User: The target is the dual specificity phosphatase catalytic domain-containing protein from Coccomyxa viridis.

Target sequence: MGHSLCEVLCGLWLGDINGVMTSDLVQRGTLFVSVCRSDASTYRVFVRDILDRLVVVNSLSKQVCEMCSRIDSELRSGGTVVVFCEFGHQRSPSLVASYLIRHAGMTAPAATACIKSKAIFALHDECVYGNLLKELEGRGNM

Starting binder: MKRRKIKIMFFKIMVGDEEYNYMVVFPKGENAEEIMKELEELIKEFRKKGIKSKEELNEFDEKIKEILRK

Expert: All structures and binding outcomes here are computed, not measured.

User: In the first trial, do tyrosine in place of the binder's Val24 and isoleucine in place of Lys65 weaken or strengthen binding?

Expert: They greatly weaken predicted binding. Both original residues rest against target Phe46, and Lys65 also meets target Leu51. The variant has no reliable pose. Tyrosine may crowd the site, but neither mutation is tested alone.

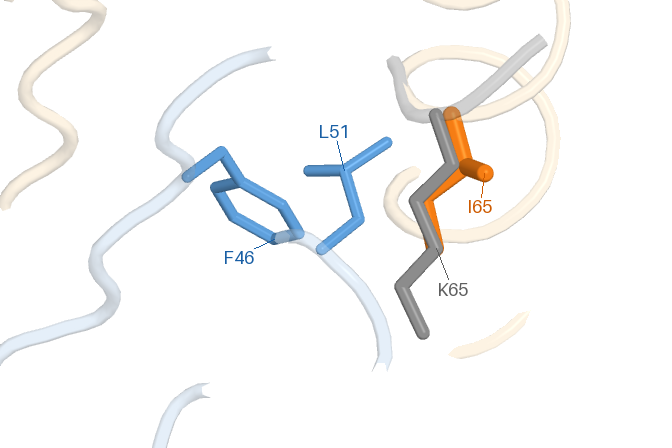
Isoleucine in place of Lys65, overlaid on the earlier pose near target Phe46 and Leu51, with the old side chain gray, the new orange and target residues blue. Dashes in these pictures mark polar contacts in a single prediction; the text goes by what most predictions agree on, which may be fewer bonds.

User: True or false: glycine in place of Glu18 makes a weaker binder.

Expert: True, it is predicted to be far weaker. Glu18 has no steady target contact, yet the variant cannot be placed confidently. Flexible glycine may destabilize the binder's second strand, which pairs with a target strand.

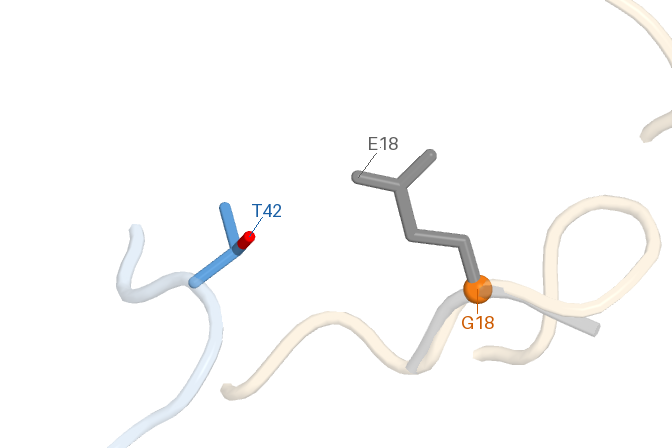
Glycine in place of Glu18, overlaid on the earlier pose near target Thr42.

User: Do glutamate in place of Arg3 and lysine in place of Phe10 make a better binder?

Expert: Yes, by prediction. Arg3 only grazes target Thr22, and Glu3 has no steady contact. On the first strand, Phe10 brushes target Tyr43, whereas Lys10 forms a salt bridge with target Glu86. Binder Asn21 also gains a hydrogen bond to target Ser41. The charge pair plausibly helps, though its share isn't isolated. Both mutations carry forward.

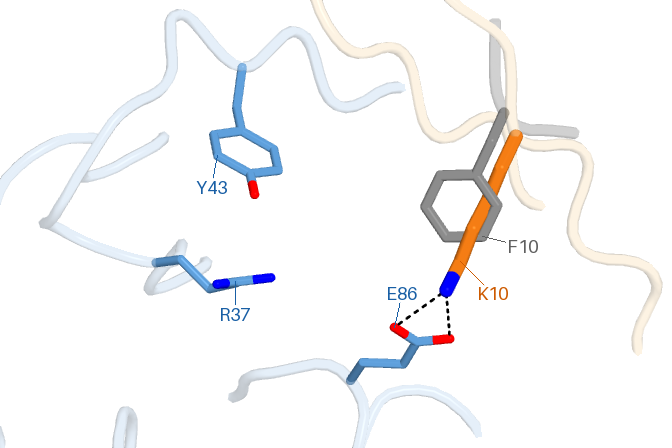
Lysine in place of Phe10, with target Arg37, Tyr43 and Glu86.

User: Claim: with aspartate in place of Lys54, binding about equals that of the best design so far.

Expert: False; modelled binding is worse. Neither residue at this second-helix position holds a steady target contact, and binder Met23 even gains packing on target Ile17 and Tyr43. The contacts don't explain the loss.

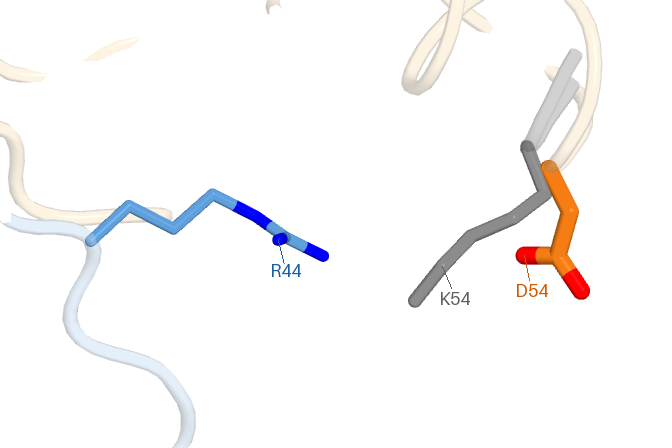
Aspartate in place of Lys54, with target Arg44.

User: Do isoleucine in place of Val24 and glutamine in place of Phe26 weaken or strengthen the association?

Expert: They are expected to weaken it. Ile24 still meets target Phe46, but Gln26 loses the ring's contact with target Arg48. Binder Val25 loses its backbone hydrogen bond to that arginine, and binder Pro27 leaves target Met21. This end of the strand pairing seems to loosen, through either mutation or both.

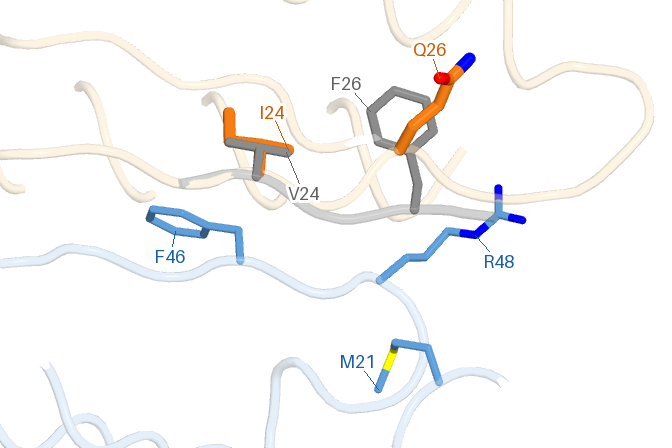
Isoleucine in place of Val24 and glutamine in place of Phe26, with target Met21, Phe46 and Arg48.

User: True or false: tryptophan in place of Asn21, with glutamine in place of Asp61, weakens binding.

Expert: True, predicted binding falls sharply. Trp21 keeps the backbone bonds to target Thr42 and Arg44 but loses the hydrogen bond to Ser41. Neutral Gln61 still touches target Arg44, without aspartate's salt bridge or its contact with target Phe46. The pose shifts, and either mutation could be responsible.

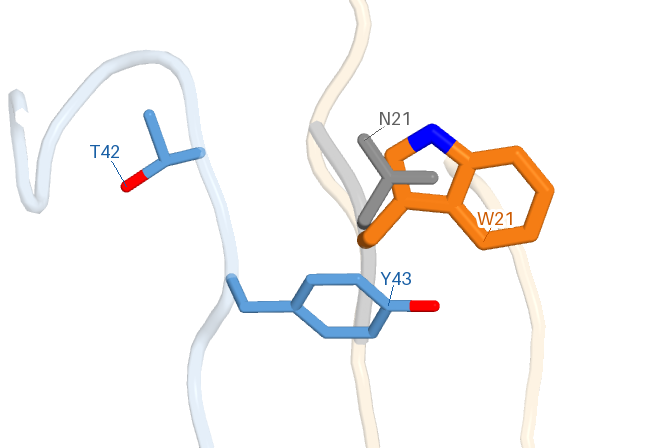
Tryptophan in place of Asn21 near target Thr42 and Tyr43, with the old binder overlaid on the new pose.

User: Does threonine in place of Tyr22 beat the best design so far?

Expert: No, it is a poorer binder in the model. Tyr22 lies against target Arg44 and Phe46. Threonine keeps both contacts and adds a hydrogen bond to the arginine, but probably cannot replace the broad surface of an aromatic ring.

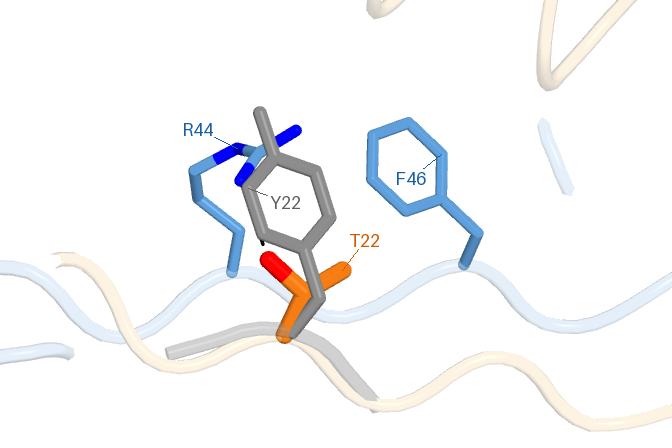
Threonine in place of Tyr22, with target Arg44 and Phe46.

User: Claim: leucine in place of Asp61 leaves binding about the same.

Expert: False; computed binding is much worse. Leucine still touches target Phe46 but loses the salt bridge to Arg44. New contacts from binder Pro27 and Glu30 don't compensate. As a lone mutation, this suggests that the second helix needs a negative charge here.

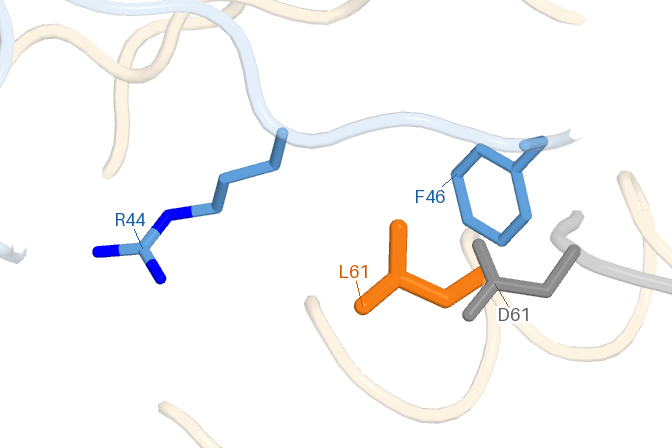
Leucine in place of Asp61, with target Arg44 and Phe46.

User: Do phenylalanine in place of Tyr20 and aspartate in place of Leu68 weaken or strengthen binding?

Expert: They weaken it greatly in the prediction, leaving no dependable pose. Tyr20 normally lies against target Thr42 and Arg44, and Leu68 against target Phe46 and Leu51. A charge on that oily patch is probably costly, though losing the tyrosine hydroxyl may contribute.

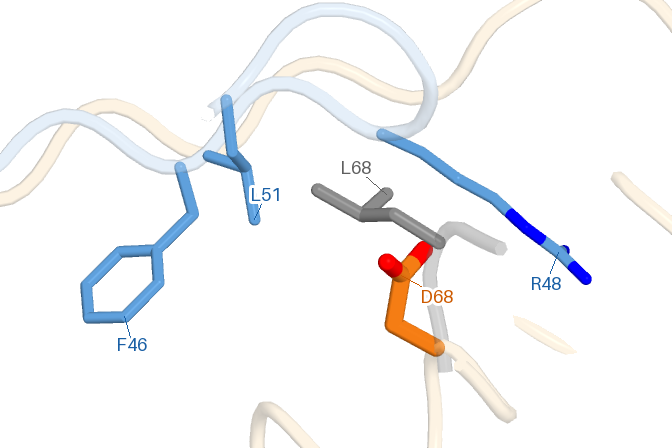
Aspartate in place of Leu68, with target Phe46, Arg48 and Leu51.

User: True or false: aspartate in place of Asn31 makes a weaker binder.

Expert: False, it is predicted to be far stronger. Both versions of this loop residue only skim target Arg48. Elsewhere, binder Met23 gains contact with target Ile17, binder Pro27 with target Val47, and binder Lys70 forms a backbone hydrogen bond with Arg48. Binder Val25 and Lys65 lose target Met21 and Leu51, respectively. Negative charge near the arginine may help seat the binder, though the contacts don't establish this. Asp31 carries forward.

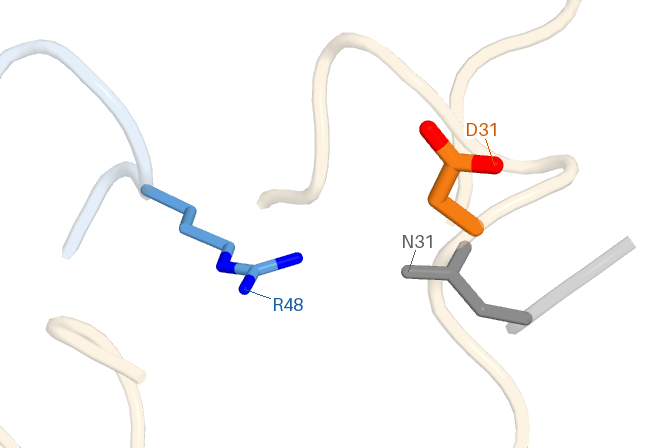
Aspartate in place of Asn31, with target Arg48.

User: Do phenylalanine in place of Glu3 and histidine in place of Phe26 improve on the best design so far?

Expert: No, expected binding is poorer. Phe3 reaches target His3, His26 adds a hydrogen bond to target Arg48, and binder Asp31 gains a salt bridge there. However, binder Leu68 stops packing on Arg48, Lys70 loses its bond to it, and Pro27 leaves target Val47. Those losses may outweigh the gains.

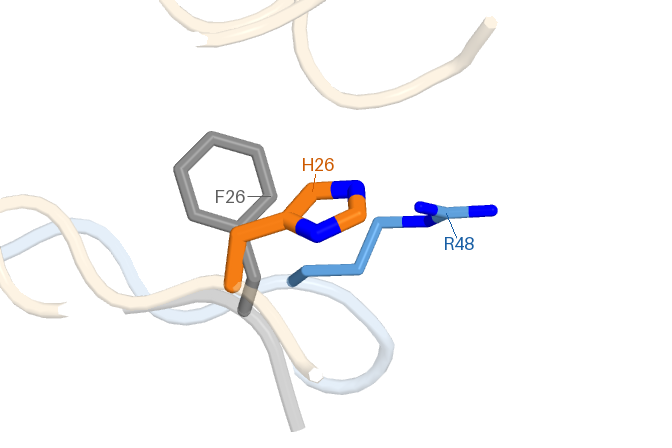
Histidine in place of Phe26, with target Arg48.

User: Claim: arginine in place of Lys10 leaves binding about equal.

Expert: True, the predictions are on par. Both form a salt bridge with target Glu86, suggesting that charge matters more than shape here. Lys10 stays.

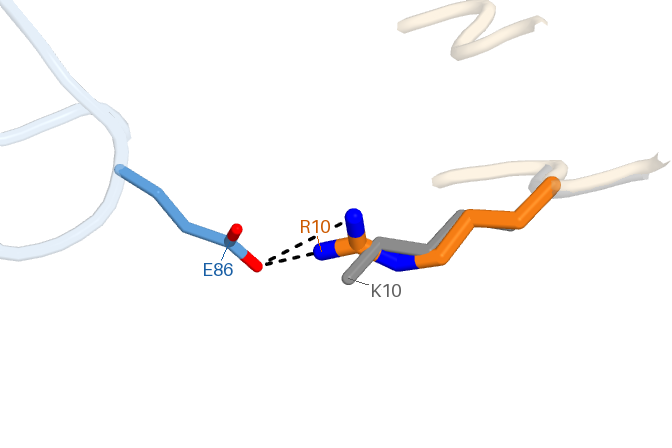
Arginine in place of Lys10, with target Glu86.

User: Do serine in place of Phe26 and leucine in place of Asp61 weaken or strengthen the association?

Expert: They weaken it severely in the model, and no trustworthy pose emerges. The ring against target Arg48 and the charge facing target Arg44 are both removed. Leu61 was already damaging alone, so serine's share is unknown.

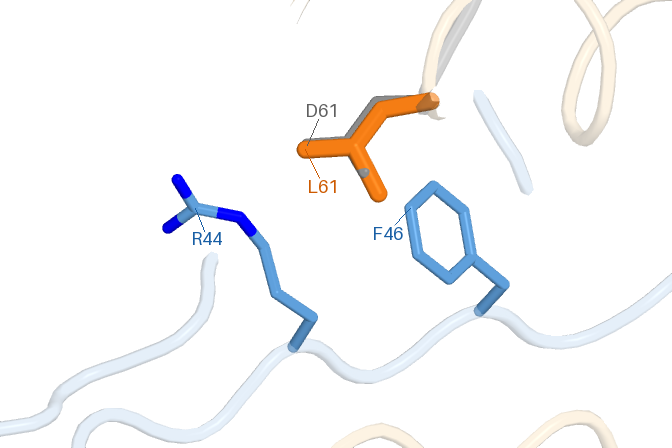
Leucine in place of Asp61, overlaid on the earlier pose near target Arg44 and Phe46.

User: True or false: alanine in place of Leu68 weakens binding.

Expert: True, predicted binding is far weaker. Alanine keeps the backbone hydrogen bond to target Arg48 but loses leucine's packing on Phe46, Arg48 and Leu51. Together with the aspartate variant, this suggests the position needs hydrophobic bulk.

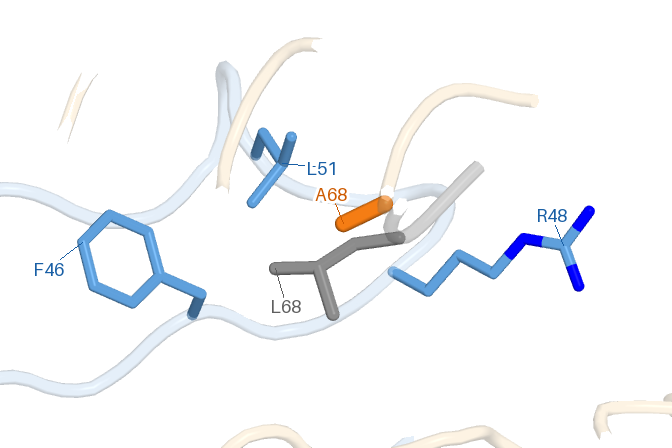
Alanine in place of Leu68, with target Phe46, Arg48 and Leu51.

User: Do asparagine in place of Phe26 and glutamate in place of Lys65 give a better binder?

Expert: No, a poorer one by prediction. Glu65 still lies against target Phe46, while Asn26 hardly reaches target Arg48, which binder Ile35 now touches. Losing the ring is a plausible cause, but the charge reversal could also matter.

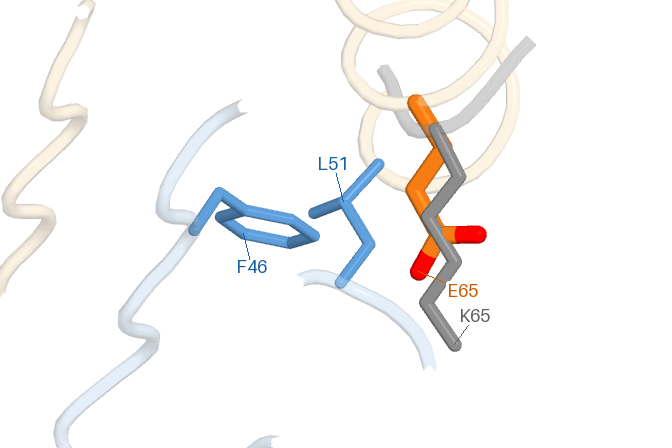
Glutamate in place of Lys65, with target Phe46 and Leu51.

User: Claim: aspartate in place of Pro27 binds about as well as the best design so far.

Expert: False; it is modelled to bind much worse. This loop proline nestles among target Met21, Val26, Val47 and Arg48. Aspartate trades that packing for a salt bridge with Arg48, and binder Asp31 gains one too. The pose shifts, binder Ile6 leaves target Asn18 and Met21, and binder Lys10 loses target Glu86. The site apparently needs a compact nonpolar residue more than a charge.

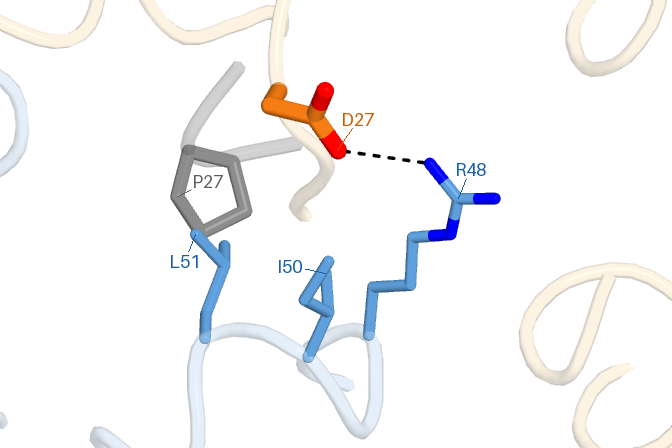
Aspartate in place of Pro27 near target Arg48, Ile50 and Leu51, with the old binder overlaid on the new pose.

User: Which design is best overall, and what does this target want?

Expert: The best has glutamate in place of Arg3, lysine in place of Phe10 and aspartate in place of Asn31. Its modelled interface is confident, and its predicted binding far exceeds the starting design's.

Final binder: MKERKIKIMKFKIMVGDEEYNYMVVFPKGEDAEEIMKELEELIKEFRKKGIKSKEELNEFDEKIKEILRK

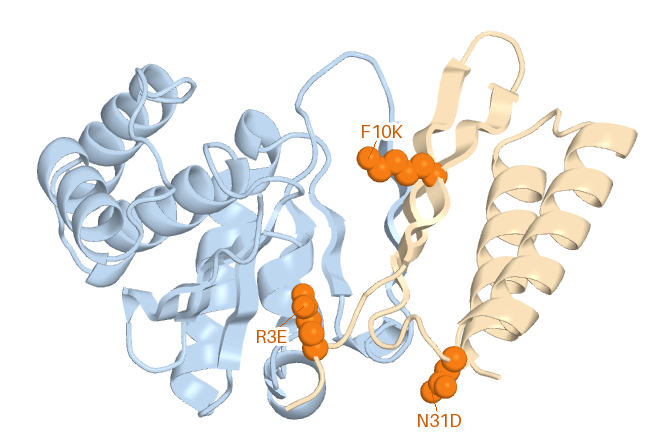
The final complex, with the target pale blue, the binder pale orange and the changed side chains as orange spheres.

The predictions favor a binder strand whose Asn21, Met23 and Val25 pair backbone to backbone with target Thr42 through Arg48. Around it, they favor aromatic Tyr22 against target Arg44 and Phe46, bulky hydrophobic Leu68 against target Phe46 and Leu51, and compact Pro27 beside target Met21 and Val47. Binder Phe26 seems worth keeping against target Arg48, though it is never changed alone.

For charge, they favor binder Asp61 facing target Arg44, Asp31 near target Arg48, and lysine or arginine at binder position 10 facing target Glu86. They disfavor neutralizing Asp61, shrinking Tyr22 or Leu68, trading nonpolar packing for extra polar bonds, and putting glycine at binder position 18 or aspartate at 54, even though neither of those positions steadily touches the target.